The nanobody covered a surface made mostly of loops on 3-hydroxyacyl-[acyl-carrier-protein] dehydratase from Caldimonas brevitalea, where a patch of aromatic and aliphatic side chains lay beside a strand edge and several acidic residues.

Target sequence: MPALLATPVLLVEQDGYNATAALDVHADEPVLSGHYPGFAVLPGVCVIDTVRRAAQLCRPADAQHGVFDTVESARFLEPVFPGDRMRITLRWEPGREGDGWRCTGAVTVEDGKVATIRLRYRVSEVCQ

Starting nanobody: QVQLVESGGGSVQAGGSLRLSCAASGKIYLISVMGWFRQAPGKEREGVAALRIRFGSAYYADSVKGRFTVSLDNAKNTVYLQMNSLKPEDTALYYCAALVVTGDIYVSASNYDYWGQGTQVTVSA

Predicted structure:
């Protein structure tokens, strides 16, 4: 699946099931090229996709073969603007009843909470 | 519901200064961002400055960086736009706007949720 933002996600640090990632939102991003003058707000789907990309970079060893399934929830508290640096704090945990994995990403800008995205991963069918 | 009332517009010579005010009332706790927009005759409305109410972060259009400053007086629920080193091209009707972000949905940033009626700024050469 192609990334919605051209700017890469950078993995800042990882410690087991926890990680921190970041993405600088540039005004040049194609998704922000609108015809309405003013301060564009980053679409919520771009925030979700950023968390998904960050989760991909930091899968723990025992979830390496997990397959992204769905976005379980997405909650937005503040907009994201061009010039912002999104910092994503990720936590991986086993899914309910041991069925796959869940990754929760908390997105902040300047230490203020912007969004919380929860991703579900299912178990790979590779059995050997 | 949120209501916004601008004031402080007027006429000034190039190089001068003005301070615009935007007083917010109603359910102001819903506001995530207050912004300033402007529209000159025959042009599309453009963003000038925006302030995150909860974090204090400010954003500026390139054309006004270093000359304009946005700030908040929490006690009065009022956002200010200090405009220094004004140029004739700053002449426009200036609007205050408020953006509400709830936990469920927000849509395109092309439309803030609440708007004031505008205050005119005229800068003579």

All structures and binding outcomes here were computed, not measured. Numbering runs sequentially along each chain rather than following an antibody scheme.

At the start, CDR2 faced target F39, F81 and the acids E78, D84 and E110. CDR1 rested on target P79 and F81, while CDR3 reached target Y36, V41, G44 and the stretch from F76 to P79. Each design was compared with its parent, the best sequence up to that point.

The first design was V107P+S108E, at two CDR3 positions that had no lasting contact with the target. It ranked better and became the parent. Both new residues only grazed target V41, so contacts did not explain the gain, though proline may have stiffened the loop.

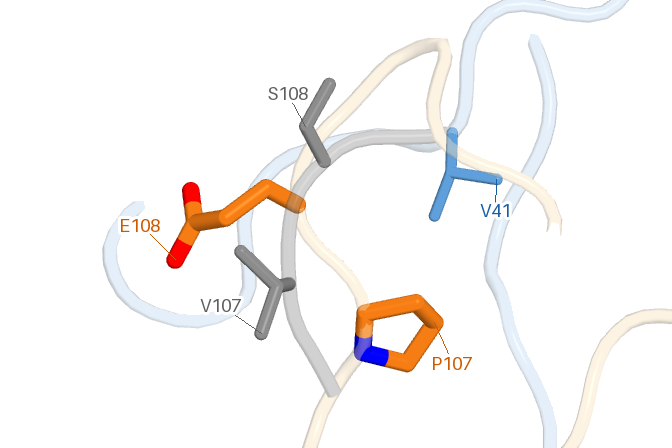
V107P+S108E near target V41, with old side chains in gray, new ones in orange and target residues in blue. Throughout, dashed lines are the polar contacts of just the one model drawn; a bond that most other predictions lack is treated as absent in the text.

R54E replaced a CDR2 arginine that formed a salt bridge with target E78 and a hydrogen bond to the backbone of target L77. Predicted affinity decreased. The glutamate made neither interaction and hardly reached E78, whose like charge probably repelled it.

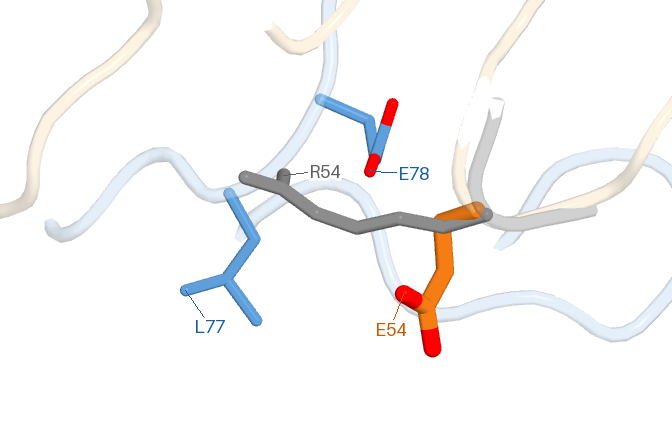
R54E beside target L77 and E78.

R52F+Y112V involved two loops. In CDR2, R52 paired with target E78 and D84, hydrogen-bonded to the P79 backbone and lay against F81; in CDR3, Y112 brushed target F39 and F81. The design was far inferior by the score and could not be placed reliably. Losing the arginine's polar network was a plausible cause, although valine may have contributed.

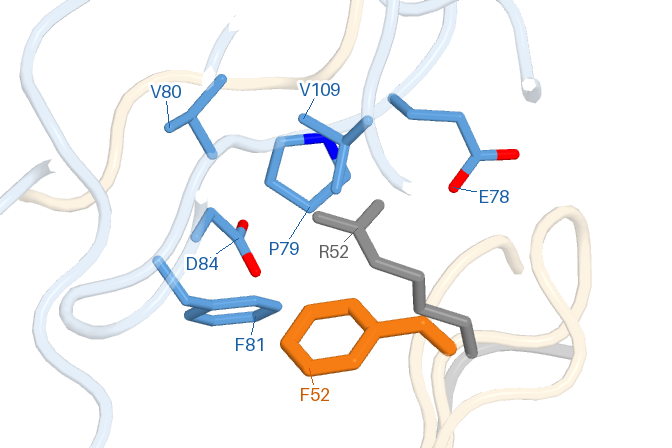
R52F laid onto the parent's pose, among target E78, P79, F81 and D84.

R52K+Y106E exchanged the same arginine for lysine and replaced the CDR3 tyrosine that rested on target G44 and F76. This pair ranked worse. Lysine kept only the salt bridge to target D84, while glutamate still met G44 and F76. A single amine probably could not span the partners of a guanidinium group, and an acid may have suited the nonpolar site poorly.

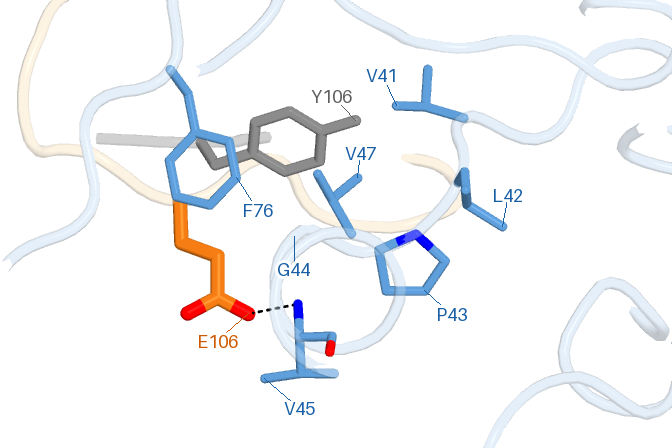
Y106E with target V41, L42, G44 and F76.

In R52N+A109S, the arginine between the two target acids changed along with a CDR3 alanine that lightly touched target H35, V41 and P43. Predicted affinity decreased sharply, and no dependable binding geometry emerged. Asparagine, short and neutral, seemed unlikely to bridge the acids, but its effect was not separated from the serine's.

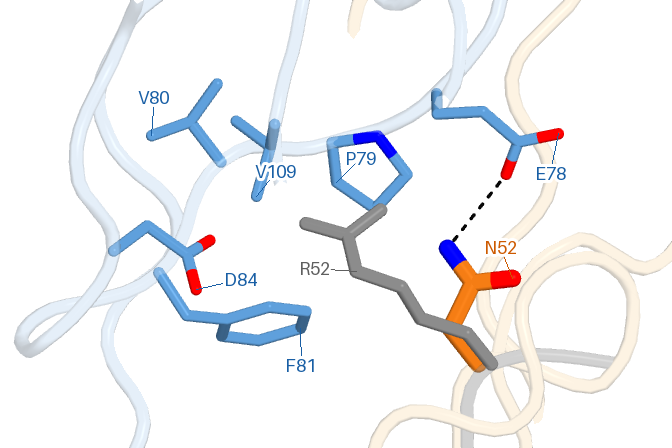
R52N with target E78, P79, F81 and D84.

R54Q+L99D replaced the arginine that held target L77 and E78, and a CDR3 leucine that sat against target P79. The design ranked far worse. Its placement was too uncertain for contacts to be read, but losing a salt bridge and putting a carboxylate beside a nonpolar ring could both have been costly.

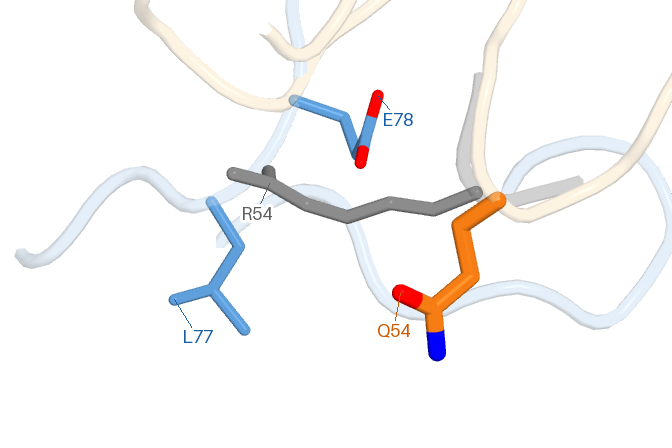
R54Q laid onto the parent's pose, next to target L77 and E78.

Y106I+S110A changed the tyrosine on target G44 and F76 and a CDR3 serine that skimmed target H35, Y36, A40 and V41. The ranking was about the same, and the parent was kept. Isoleucine preserved the packing on G44 and F76, while alanine found no regular partner, suggesting that an aliphatic group could stand in for the ring.

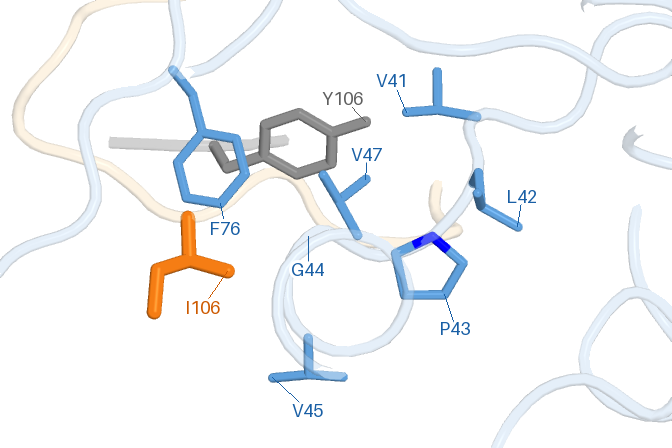
Y106I among target V41, P43, G44 and F76.

L99K changed only the leucine lying on target P79. The replacement was expected to hurt binding. Lysine merely brushed target V41; elsewhere, binder Y59 stopped packing on target D84, and binder D104 lost a salt bridge to target R75. A long, charged side chain in this nonpolar spot apparently unsettled the wider interface.

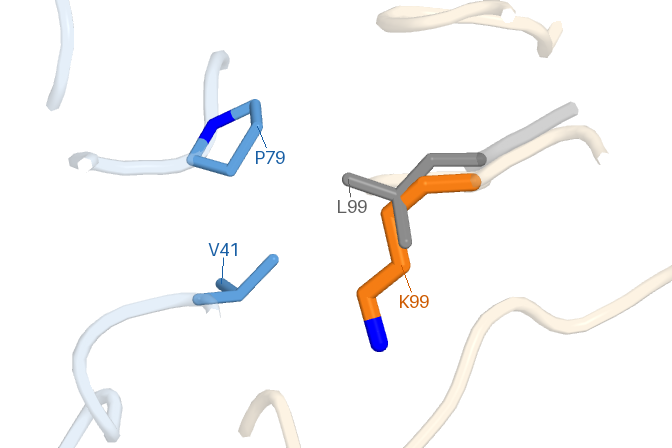
L99K with target V41 and P79.

Y106I+S110G returned to the tyrosine on target G44 and F76 and the loosely engaged serine near target Y36. Predicted affinity was essentially unchanged, so the parent stayed. Isoleucine again held the packing, and glycine faintly touched target H35, Y36 and V41. The serine side chain seemed to add little.

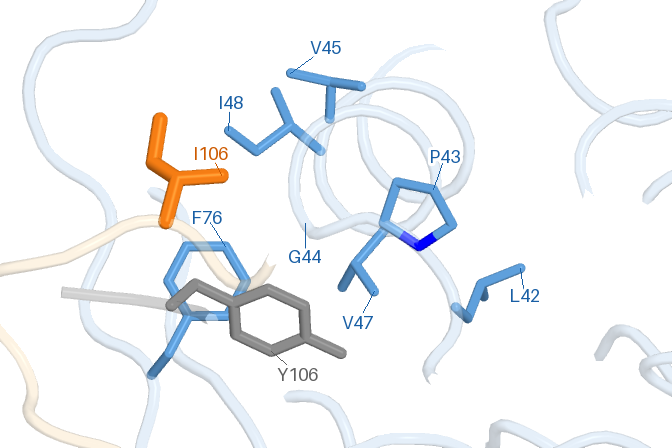
Y106I with target L42, G44, I48 and F76.

S32A+Y112W replaced a CDR1 serine hydrogen-bonded to target E78 and the tyrosine that grazed target F39 and F81. The design was superior by the score, and both replacements were carried forward. Alanine gave up the hydrogen bond and only skimmed target L77, E78 and P79, whereas tryptophan settled against F81. The larger ring plausibly filled space that tyrosine had left open.

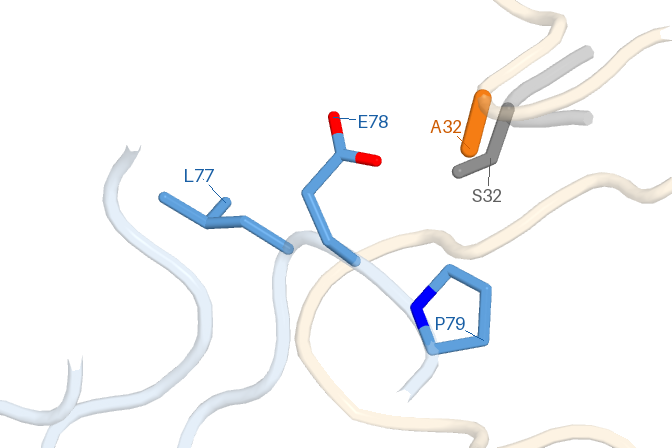
S32A beside target L77, E78 and P79.

R52W+Y106I altered two well-connected residues. Binder R52 retained its network around target E78 and D84, and in this parent Y106 contacted target V41 through G44, F76 and P79, with hydrogen bonds to the L42 and V80 backbones. The result ranked far worse, with no trustworthy pose. Since Y106I had been tolerated earlier, suspicion fell on the bulky, uncharged tryptophan, though the tyrosine now had more to lose.

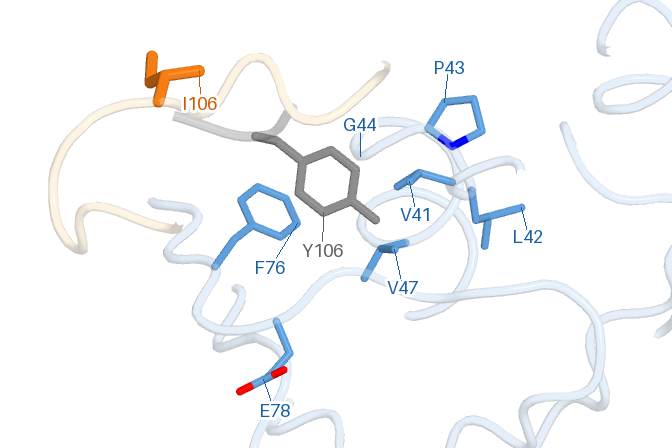
Y106I laid onto the parent's pose, near target V41, L42, G44 and F76.

A32S+A109L restored serine where alanine skimmed target L77, E78 and P79, and enlarged the alanine now resting on target H35. The design ranked about level with the parent and was not adopted. Serine regained its hydrogen bond to E78, and leucine reached target P43 as well as H35. These added contacts brought no net benefit, hinting that the earlier gain had owed more to Y112W than to S32A.

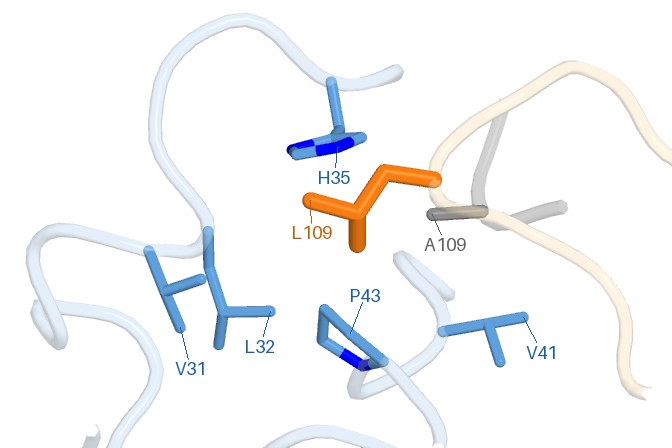
A109L with target H35, V41 and P43.

R52K+L99F replaced the arginine bridging target E78 and D84 and the leucine that now lay against target V41, P79 and F81. A large decrease in predicted affinity followed. Lysine kept its contacts with P79 and F81 but formed neither salt bridge, and phenylalanine met only V41 and P79. Binder S57, V101 and Y106 also lost contacts with target E110, E78 and L42, respectively. The ring may have crowded the interface, compounding the loss of the arginine.

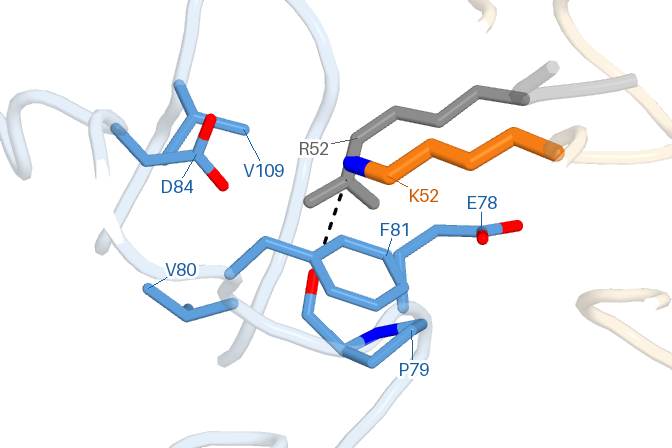
R52K among target E78, P79, F81 and D84.

R54H+F55A changed neighbors in CDR2: the arginine bound to target L77 and E78, and a phenylalanine lying on target E78 and G112. This design was inferior by the score. Histidine scarcely reached E78 and alanine had no stable contact, although binder S110 gained packing on target H35. Either loss in CDR2 could have accounted for the decline.

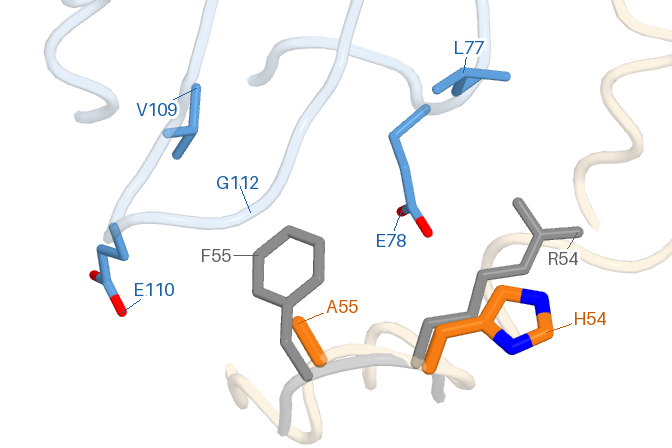
R54H+F55A with target L77, E78, V109, E110 and G112.

Y59F+V101I came next. In CDR2, Y59 lay against target F39, F81 and D84 and hydrogen-bonded to that aspartate; in CDR3, V101 covered target F76 through P79. Predicted affinity increased, making this the parent. Phenylalanine kept the two aromatic contacts, and isoleucine packed on target L77. Binder F55 gained target V109 and E110, while binder R52 lost its salt bridge to target E78. CDR2 may have settled into better packing, but neither replacement was tested alone.

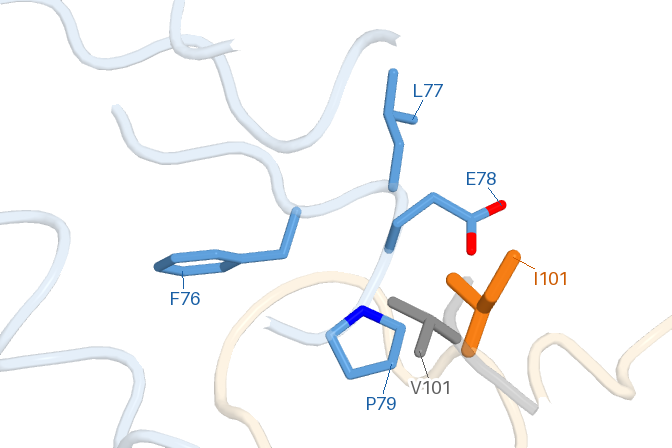
V101I alongside target F76, L77, E78 and P79.

F59Y+A109L returned the hydroxyl to the ring on target F39 and F81, and replaced an alanine that touched target P43 and shared a backbone hydrogen bond with target V41. Together they were expected to hurt. Tyrosine recovered target D84, and leucine kept P43 but lost the backbone bond. The salt bridge from binder R52 to target E78 returned, among other gains, yet binder F37 lost target Y36 and binder F55 lost target V109 and E110. That packing perhaps mattered more than the recovered polar contacts.

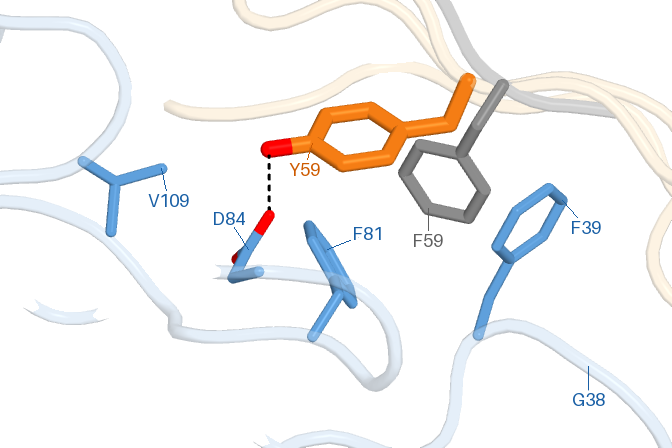
F59Y with target F39, F81 and D84.

L99V shortened the leucine seated against target V41, P79 and F81. It ranked better and was kept. Valine still met V41 and P79, and binder A32 gained packing on that proline as binder Y106 lost it. A compact nonpolar side chain probably let the surrounding loops fit more comfortably.

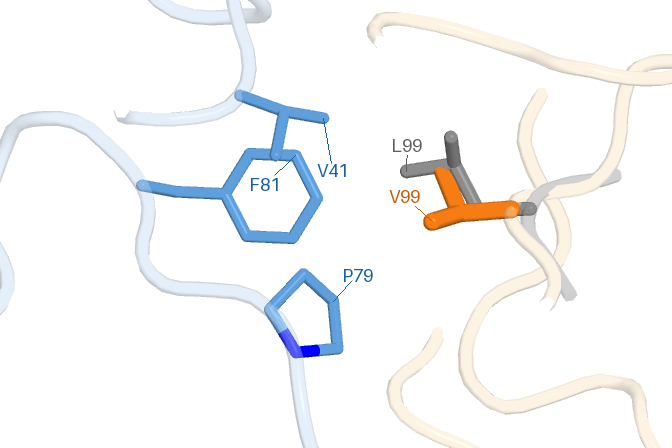
L99V with target V41, P79 and F81.

This last design was the best overall. It carried S32A+Y59F+L99V+V101I+V107P+S108E+Y112W, ranked far better than the start and had a confidently predicted interface.

Final nanobody: QVQLVESGGGSVQAGGSLRLSCAASGKIYLIAVMGWFRQAPGKEREGVAALRIRFGSAFYADSVKGRFTVSLDNAKNTVYLQMNSLKPEDTALYYCAAVVITGDIYPEASNWDYWGQGTQVTVSA

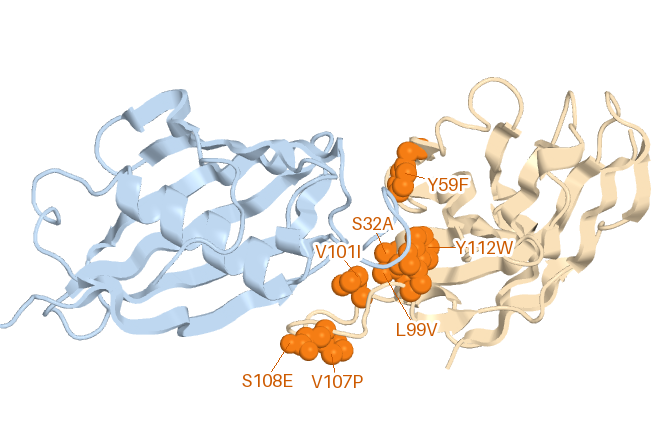
The final complex, with the target in pale blue, the binder in pale orange and side chains that differ from the start as orange spheres.

The predictions favored a binder that met the target's acids with arginine and its hydrophobic patch with closely fitted nonpolar groups. In the final model, binder R52 paired with target D84 and binder R54 with target E78, each also hydrogen-bonding to target backbone. Aromatic rings suited binder positions 55, over target V109 and E110, and 59 and 112, around target F39 and F81. Valine suited position 99, against target V41 and P79, and isoleucine at 101 fitted along target F76 through P79. Binder position 106 accepted tyrosine or, in an earlier parent, isoleucine against target G44 and F76, while position 110 seemed to need little side chain.

The predictions argued against a charge at binder position 99 or an acid at 54. Every design that replaced R52, stripped the ring from F55 or put a ring at 99 also fared worse, though always alongside a second replacement. Extra hydrogen bonds were no guarantee of higher predicted affinity, particularly where they came with a loss of packing.